# Fitting an antibody to the charged surface of a PC4-domain protein

How does an antibody grip a surface made largely of charged and polar side chains? This site mixes glutamates with lysines and arginines and offers only scattered nonpolar footholds, so a charge that suits one residue may repel its neighbor. The target is a transcriptional coactivator p15 (PC4) C-terminal domain-containing protein. All structures and binding outcomes here are computed, and none comes from an assay.

Target sequence: MPYDKGLDVETFKEVKEFNETRITIGVFSYNGGNKKLQLTRENLDQTGEWRFTKLGRMTKDEAKEIIPIMGRAIENM

Starting Fv: VH: EVKLVESGEGLVKPGGSLKLSCAASGFTFSNYQMSWVRQTPEKRLDWVAYILKSGSRSYYADTVKGRFTISRDNARNTLYLQMSSLKSEDTAMYYCTRKDNTNNLMVMDVWGTGTTVTVSS VL: DIVMTQSQKFMSTSVGDRVSVTCKASQNVDTFLAWYQQKSGQSPKVVIYSASRRYSGVPDRFTGSGSGTDFTLTISNVQSEDLAEYFCHQGRRVRSTFGGGTKLEIK

Modelled complex:
């Protein structure tokens, strides 16, 4: 079966914004399945729009700030 | 105590210039993005300008682009708004605002007391 | 720009009541929605962020709900100190925008 966006339910979402990038921590359940943690990254472009990009490598400061958010996300899984 | 205090209030004629300052205290100023938000006499809140924590990039509302310049001096814990080519519709209370960095959310968690700009013939 | 609409400009209520202030976004803003309270003669203060989370020090009687385009601030057991104007605000983009405000009057 191809991916169906309508079957993907988001049950947790928090965003952590750094200077020119932000990381979103989400919890999703696809088609009534197990809840799964997702991390996504957006970068701020020169027009003030947030554009999705690869998560890539995180700095130490980014990782430290994400840990408590992931803890809260797990409590909702 | 976290504080933002604006200054530079004035009555100016259309086409005039005015520079606003905002003194920050009680927090590490260089760790926060900052904004100017104005409240019109009709009580409408309008975002005016936003500056990254380093001052490397700034963003403006279309209504002020090319006329206003936001800047910051991180050594002096001060945010600025240089206003030029002022119009009657720029009449408002101007607030200095701090973007939340504790939760890193898109909210302004600290607002100054505001300073009044009146543009009138 | 994303237009934020608060259809009720004025609401009148009594101490102890429940009141709901609505806000509609012209585009999906996810949960990048905040509620600001402004009392007469004061600067705005954030009370709700991320659509539904109370900011530090905000009483439990304030609750936010919604996501996407439709949002509600609910004040239960209204107190006299809740007399204020309430503004919604989208922070989905740097070019953020405010609703027109809803003034809550307490009898």
């Amino acid at each position: 079966m191809p991916y169906d966006k309508g079957l993907d339910v988001e049950t947790f979402k928090e965003v952590k914004e750094f200077n020119e990038t932000r990381i979103t921590i989400g919890v999703f359940s696809y088609n009534g399945g197990n809840k799964k943690l997702q991390l996504t990254r957006e970068n701020l472009d020169q027009t003030g729009e947030w554009r999705f990009t690869k998560l890539g490598r995180m700095t130490k400061d980014e990782a430290k700030e994400i840990i408590p958010i992931m803890g809260r996300a797990i409590e909702n899984m | 105590e976290v504080k933002l205090v604006e200054s530079g209030e004035g009555l100016v004629k259309p086409g005039g210039s005015l520079k606003l300052s905002c003194a920050a205290s009680g927090f590490t100023f260089s760790n926060y993005q900052m904004s100017w938000v104005r409240q019109t006499p009709e009580k409408r809140l309008d975002w005016v300008a936003y500056i990254l924590k380093s001052g490397s990039r700034s963003y403006y509302a279309d209504t002020v682009k090319g006329r206003f310049t936001i800047s910051r001096d991180n050594a002096r814990n001060t945010l600025y708004l240089q206003m030029s080519s002022l119009k009657s519709e720029d009449t408002a209370m101007y607030y200095c605002t701090r973007k939340d960095n504790t939760n890193n959310l898109m909210v302004m968690d600290v607002w100054g007391t505001g300073t009044t700009v009146t543009v009138s013939s | 720009d994303i237009v934020m609409t608060q259809s009720q400009k004025f609401m009148s209520t009594s101490v102890g009541d429940r009141v709901s202030v609505t806000c509609k976004a012209s585009q999906n803003v996810d949960t990048f929605l905040a509620w600001y309270q402004q009392k007469s003669g004061q600067s705005p203060k954030v009370v709700i962020y991320s659509a539904s989370r109370r900011y530090s020090g905000v009483p439990d009687r304030f609750t936010g709900s919604g996501s996407g385009t439709d949002f509600t601030l609910t004040i239960s057991n209204v107190q006299s100190e809740d007399l204020a104007e309430y503004f919604c605000h989208q922070g989905r983009r740097v070019r953020s925008t405010f609703g027109g405000g809803t003034k809550l009057e307490i009898k």

Binder residues are marked HC (heavy chain) or LC (light chain), and unmarked residues belong to the target. Numbering is sequential along each chain. Each mutant is made from, and compared with, the incumbent, the best design so far.

## CDR-H3 and the flanking loops

Q: What happens with HC L52M, HC N104L and LC R93Y together?

A: Predicted affinity is much lower, and the starting design stays. In it, HC L52 rests against N19 and E20, HC N104 grazes V15 and K16, and LC R93 forms a salt bridge with E49. Tyrosine cannot supply that charge, but the mutant has no reliable pose, and no single change can be blamed.

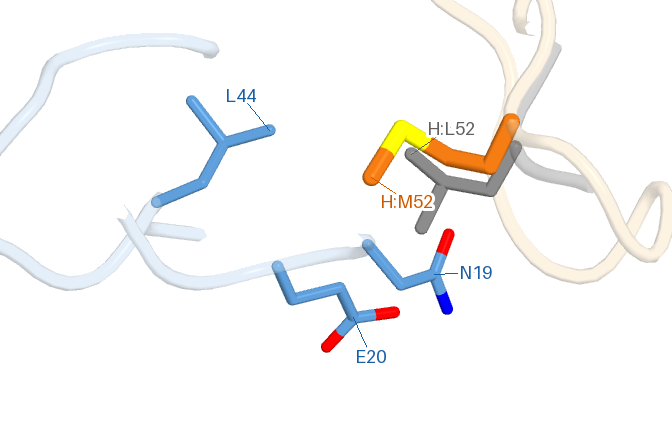
HC L52M near N19, E20 and L44, with the old side chain gray, the new one orange and target residues blue. These views use one predicted model apiece and draw its polar contacts as dashes; the text counts only contacts that most of the models share.

Q: How does HC M106L, in CDR-H3, fare?

A: It is predicted to be advantageous and becomes the incumbent. Methionine lies against E17, whereas leucine makes no consistent target contact in this model, and the salt bridge from LC R53 to E14 disappears. The contacts do not explain the gain.

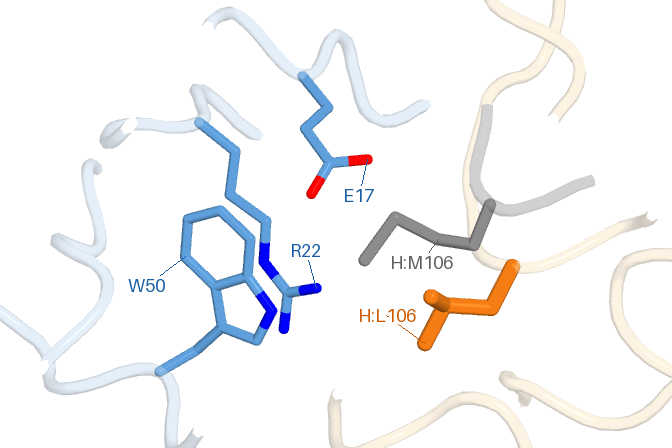
HC M106L with target E17, R22 and W50.

Q: What does LC V94N do in CDR-L3?

A: It is predicted to be very damaging and is discarded. Valine sits against L44 and G48 while its backbone hydrogen-bonds to that of G48. Asparagine could in principle keep the backbone bond, yet no dependable pose emerges, suggesting that the small nonpolar side chain helps seat this loop.

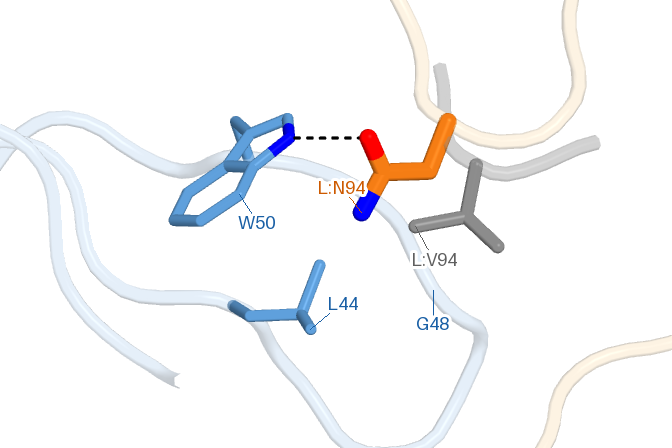
LC V94N with target L44, G48 and W50.

## CDR-H2 and its neighbors

Q: What follows from HC Y50E?

A: The mutant is far inferior by the score and is set aside. Tyrosine only brushes E17, but with glutamate the binding pose becomes uncertain. Removing the ring may unsettle nearby binder loops, and an acid beside E17 may add repulsion.

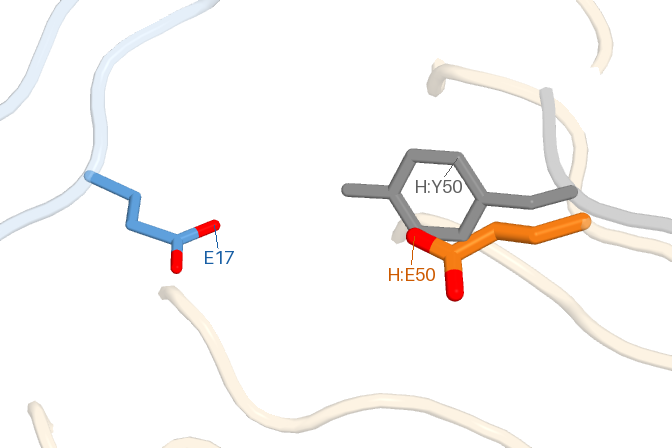
HC Y50E beside target E17.

Q: How do HC S56T, HC Y59G and LC F32W perform together?

A: They are predicted to be very harmful, so the incumbent stands. HC S56 hydrogen-bonds to E20, HC Y59 covers L44 and Q46 through G48 while bonding to the D45 backbone, and LC F32 leans on V15 and R22. The mutant cannot be placed confidently. Glycine removes a broad packing surface, a plausible but unisolated cause.

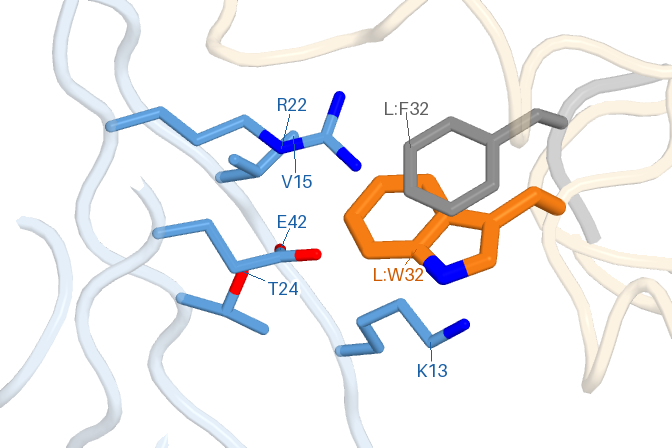
LC F32W with target K13, V15, R22, T24 and E42.

Q: What is the effect of HC K53R?

A: It is predicted to be tolerated, with about the same result, and is not adopted. Lysine touches N19. Arginine also reaches F18 and hydrogen-bonds to the E17 and F18 backbone, while HC N101 gains a bond to K16. Extra contacts need not bring a net benefit.

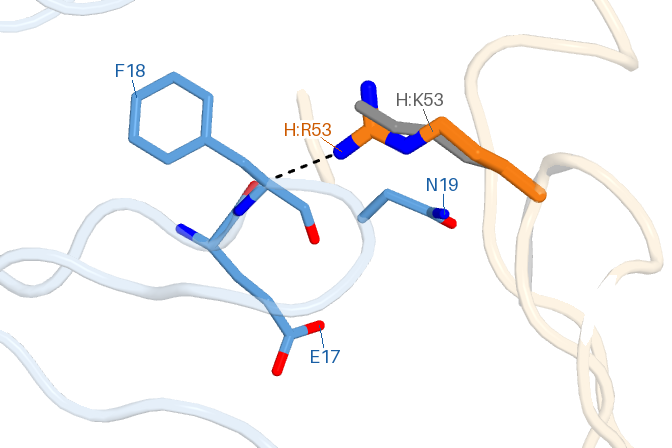
HC K53R with target E17, F18 and N19.

## Around the K16–E20 stretch

Q: What comes of HC Q33N, HC N104W and LC V94Q?

A: Predicted affinity is far lower, and all are dropped. The incumbent bonds to the F18 and N19 backbone through HC Q33, skims V15 and K16 with HC N104, and holds L44 and G48 with LC V94. No convincing pose remains. An amide at LC 94 echoes the V94N result, although the shortened HC 33 or bulky HC 104 could contribute.

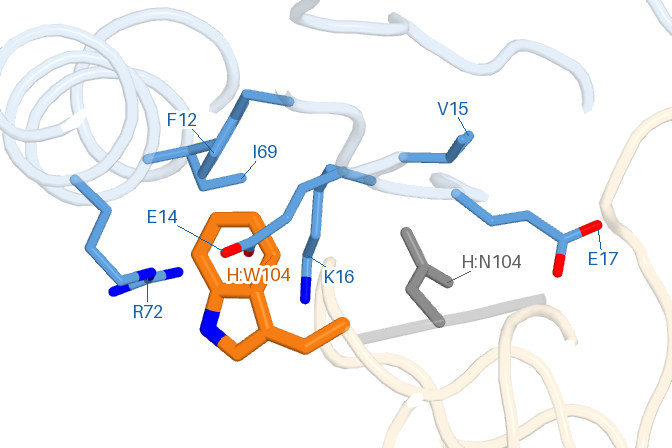
HC N104W, laid onto the earlier design's pose, with target E14, V15, K16 and E17.

Q: How does the combination HC Q33V, HC N101S and HC L105I compare?

A: It is inferior by the score and is not kept. Valine's side chain cannot reproduce glutamine's bonds to F18 and N19, and HC S54 loses its bond to N19. HC 101 retains its backbone bond to K16, and HC 105 has no steady target contact either way. The lost hydrogen bonds are the likeliest explanation.

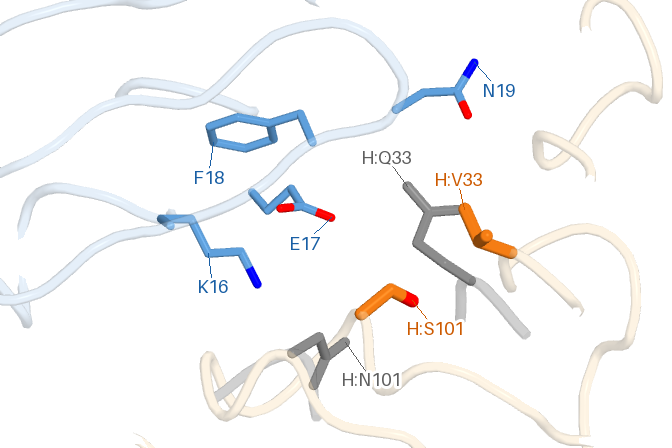
HC N101S and HC Q33V with target K16, E17, F18 and N19.

Q: What about HC Y50H, HC L52G and HC N104Q?

A: The set is predicted to be highly damaging, leaving the incumbent in place. HC Y50 and HC N104 touch the target only lightly, while HC L52 presses on N19 and E20. Shrinking the CDR-H2 side chains may hollow out the binding surface, but without a trustworthy pose this is conjecture.

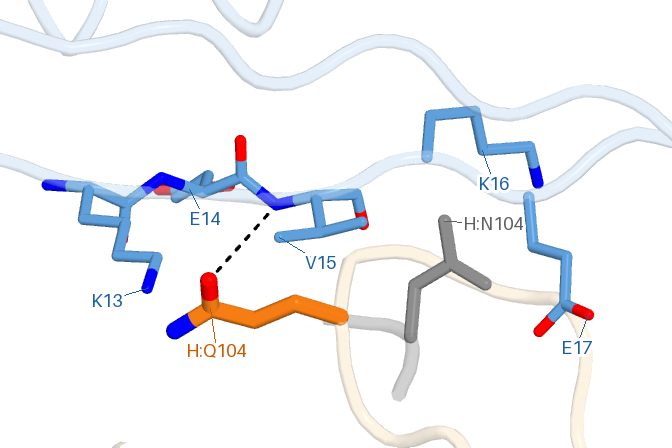
HC N104Q beside target K13 through E17.

Q: What results from HC Q33H, HC K53A and LC R93D?

A: Predicted affinity is higher, and this mutant is the new incumbent. Histidine keeps the bond to the F18 backbone and now rests on N19, which alanine scarcely reaches. Aspartate gives up arginine's salt bridge with E49 but still lies against that residue and bonds to the W50 backbone. LC R92 also gains a backbone bond to R22. The credit cannot be divided, but the E49 salt bridge appears dispensable in this combination.

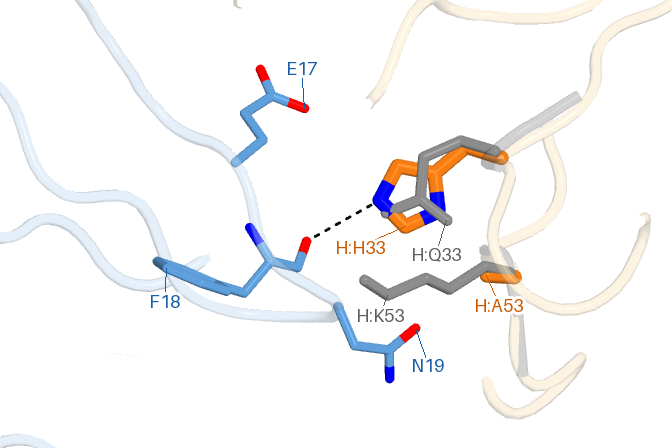
HC Q33H and HC K53A with target E17, F18 and N19.

## Along the K13–E17 strand

Q: How does LC R53I, in CDR-L2, turn out?

A: It is predicted to be harmful and is rejected. Arginine has only glancing contact with K13 and E14, and isoleucine has none that persists. A long, positive side chain may suit this exposed edge near E14 even without a steady salt bridge.

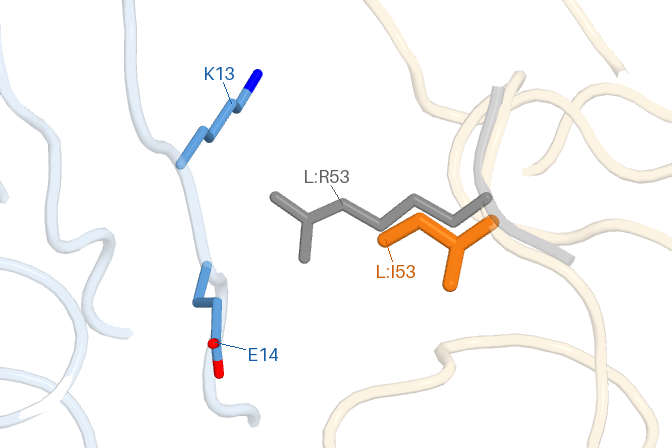
LC R53I with target K13 and E14.

Q: What do HC R57M, HC L106K and LC F32E do?

A: They leave the design far inferior by the score, and the incumbent remains. HC R57 pairs with E20 and bonds to the L44 and D45 backbone, roles methionine cannot fill. HC L106, by now against V15 and E17, and LC F32, against V15 and R22, both trade nonpolar surface for charge. Any of these could explain the lack of a reliable pose.

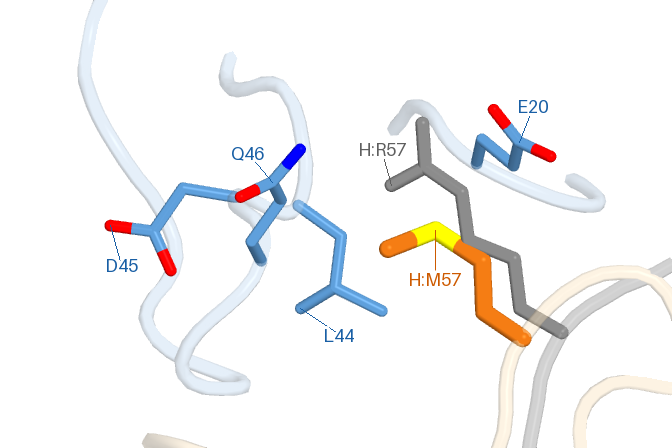
HC R57M with target E20, L44, D45 and Q46.

Q: What is the result of HC N104G alone?

A: Predicted affinity is lower, so asparagine stays. In this incumbent it hydrogen-bonds to E14, whereas glycine merely grazes V15. The missing bond probably matters, and glycine may also loosen CDR-H3.

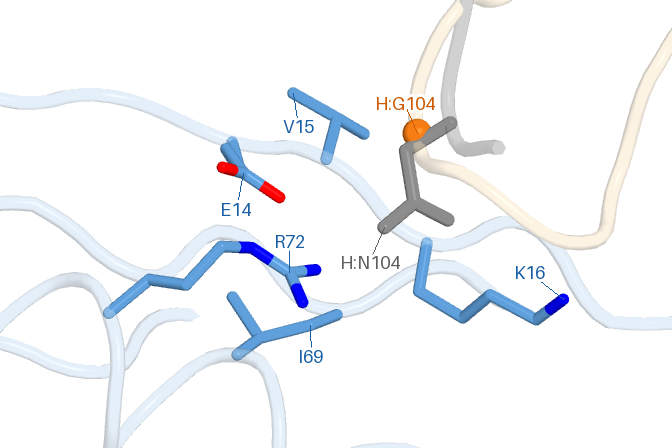
HC N104G with target E14, V15 and K16.

Q: How do HC Y59D, HC K99D and HC N104F fare?

A: Together they are predicted to be severely damaging, and none carries forward. They remove the ring covering L44 through G48, the lysine paired with E17 and the amide bonded to E14. The pose becomes uncertain. Aspartate at HC 99 would face a like charge in E17, though its share of the loss is unknown.

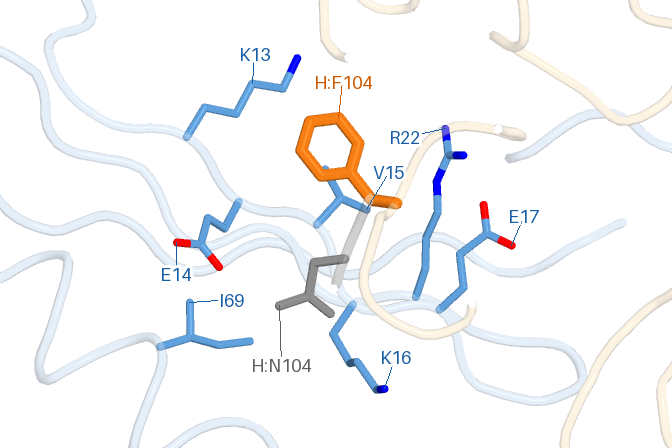
HC N104F, laid onto the earlier design's pose, with target E14, V15, K16 and E17.

## The L44–G48 turn and the light-chain edge

Q: What happens with HC Y50H, HC Y59S and LC R53M?

A: Predicted affinity is much lower, and the incumbent holds. None of the new side chains keeps a steady target contact, so the light touches of HC Y50 and LC R53 vanish along with HC Y59's broad coverage of the turn. The HC S56 bond to E20 and the LC D30 salt bridge with K13 also go, and LC D93 sits close to the like-charged E49. New contacts from HC S54 to N19 and HC R57 to L44 apparently cannot compensate.

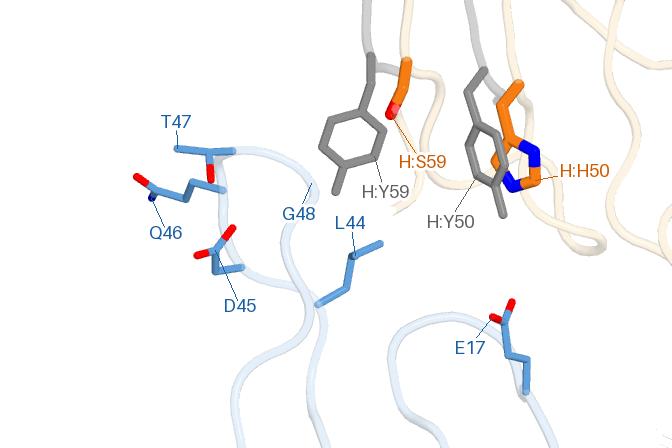
HC Y59S and HC Y50H with target E17 and L44 through G48.

Q: What follows from HC L52I, HC R57N and LC D30M?

A: The mutant is greatly inferior by the score and is discarded. Isoleucine keeps leucine's contact with N19 but loses E20 and L44. Asparagine reduces the E20 salt bridge to a hydrogen bond and gives up the L44 and D45 backbone. Methionine escapes a like charge at E10 but forfeits the salt bridge with K13. The pose shifts, and HC S56 and LC F32 lose E20 and V15 respectively, so the damage seems distributed.

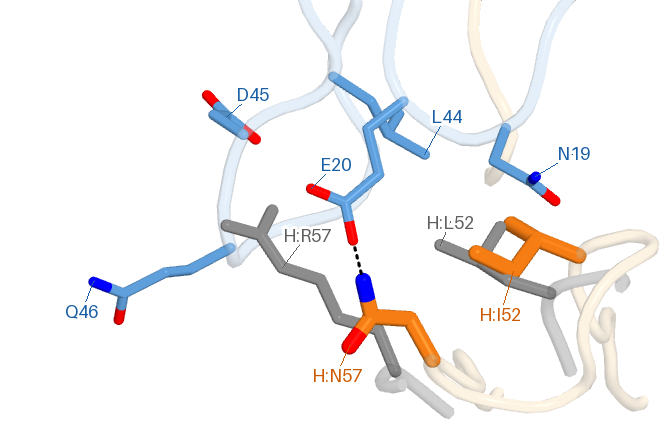
HC R57N and HC L52I with target N19, E20, L44 and D45.

Q: How do HC S54N, LC T31S and LC F32Y compare?

A: They are predicted to be helpful and give a new incumbent. HC N54 replaces serine's hydrogen bond to N19 with a backbone bond and packing. LC S31 bonds to K13, which threonine hardly reaches. LC Y32 bonds to and lies along K13, in place of phenylalanine's contacts with V15 and R22. LC D30 leaves both K13 and the like-charged E10. HC H33 and HC K99 close onto E17, although HC K99 nears the positive R22 and HC L52 loses E20. Neutral hydroxyls may suit K13 beside its acidic neighbor, but no change is tested alone.

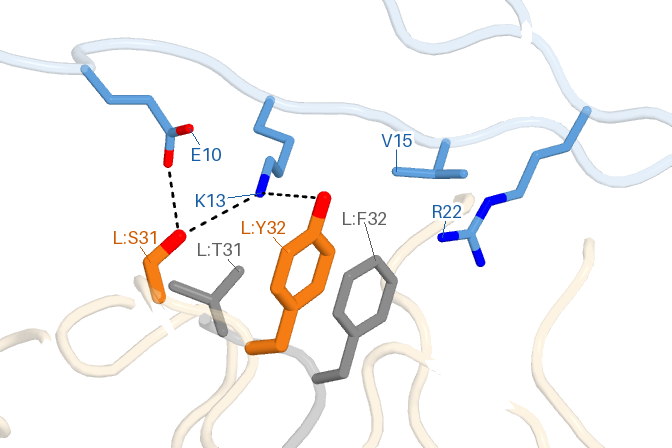
LC F32Y and LC T31S with target E10, K13, V15 and R22.

## The base of CDR-H3

Q: What does HC V107A do?

A: It is predicted to be damaging, and valine is retained. Neither side chain touches the target consistently, yet HC H33 and HC K99 stop packing on E17. LC V94 gains contact with L44, and HC K99 moves away from R22, without making up the loss. Valine probably supports the loop from within.

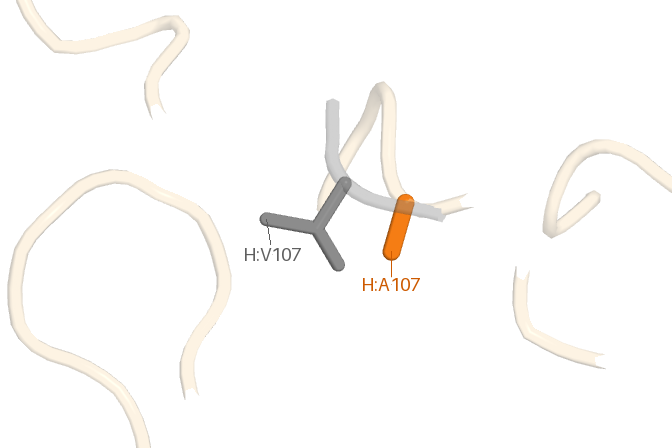
HC V107A, with no target residue close enough to be drawn.

## What the interface asks for

The best design carries HC Q33H, K53A, S54N and M106L, with LC T31S, F32Y and R93D. It is far superior to the start by the score, and its interface is modelled with confidence.

Final Fv: VH: EVKLVESGEGLVKPGGSLKLSCAASGFTFSNYHMSWVRQTPEKRLDWVAYILANGSRSYYADTVKGRFTISRDNARNTLYLQMSSLKSEDTAMYYCTRKDNTNNLLVMDVWGTGTTVTVSS VL: DIVMTQSQKFMSTSVGDRVSVTCKASQNVDSYLAWYQQKSGQSPKVVIYSASRRYSGVPDRFTGSGSGTDFTLTISNVQSEDLAEYFCHQGRDVRSTFGGGTKLEIK

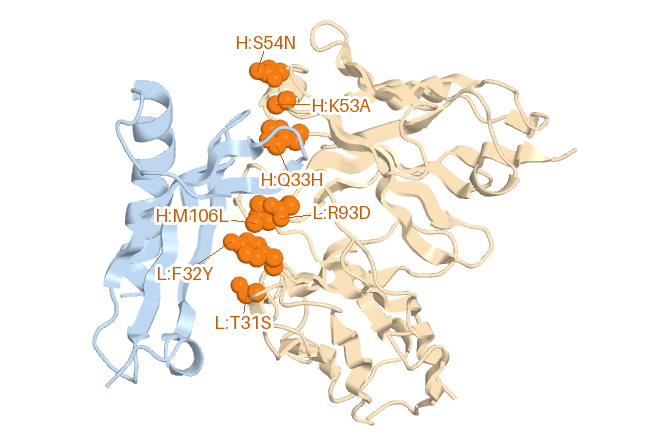
The whole final complex, with the target pale blue, the binder pale orange and side chains that differ from the start as orange spheres.

The predictions favor positive charges at HC K99 and HC R57 to meet E17 and E20, with LC R92 facing E42. Hydrogen-bonding side chains suit HC 33 by the F18 backbone, HC 104 by E14, and LC 31 and LC 32 by K13. Packing comes from HC L52 and aromatic HC Y59 around L44, small nonpolar LC V94 on G48, and HC L106 on V15 and E17. Several of these preferences rest on combined changes or modelled contacts alone.

Single changes argue most directly against asparagine at LC 94, glutamate at HC 50, isoleucine at LC 53, glycine at HC 104 and alanine at HC 107. More broadly, the predictions favor pairing polar groups with both side chains and exposed backbone, while preserving residues that may shape the loops despite scarcely touching the target.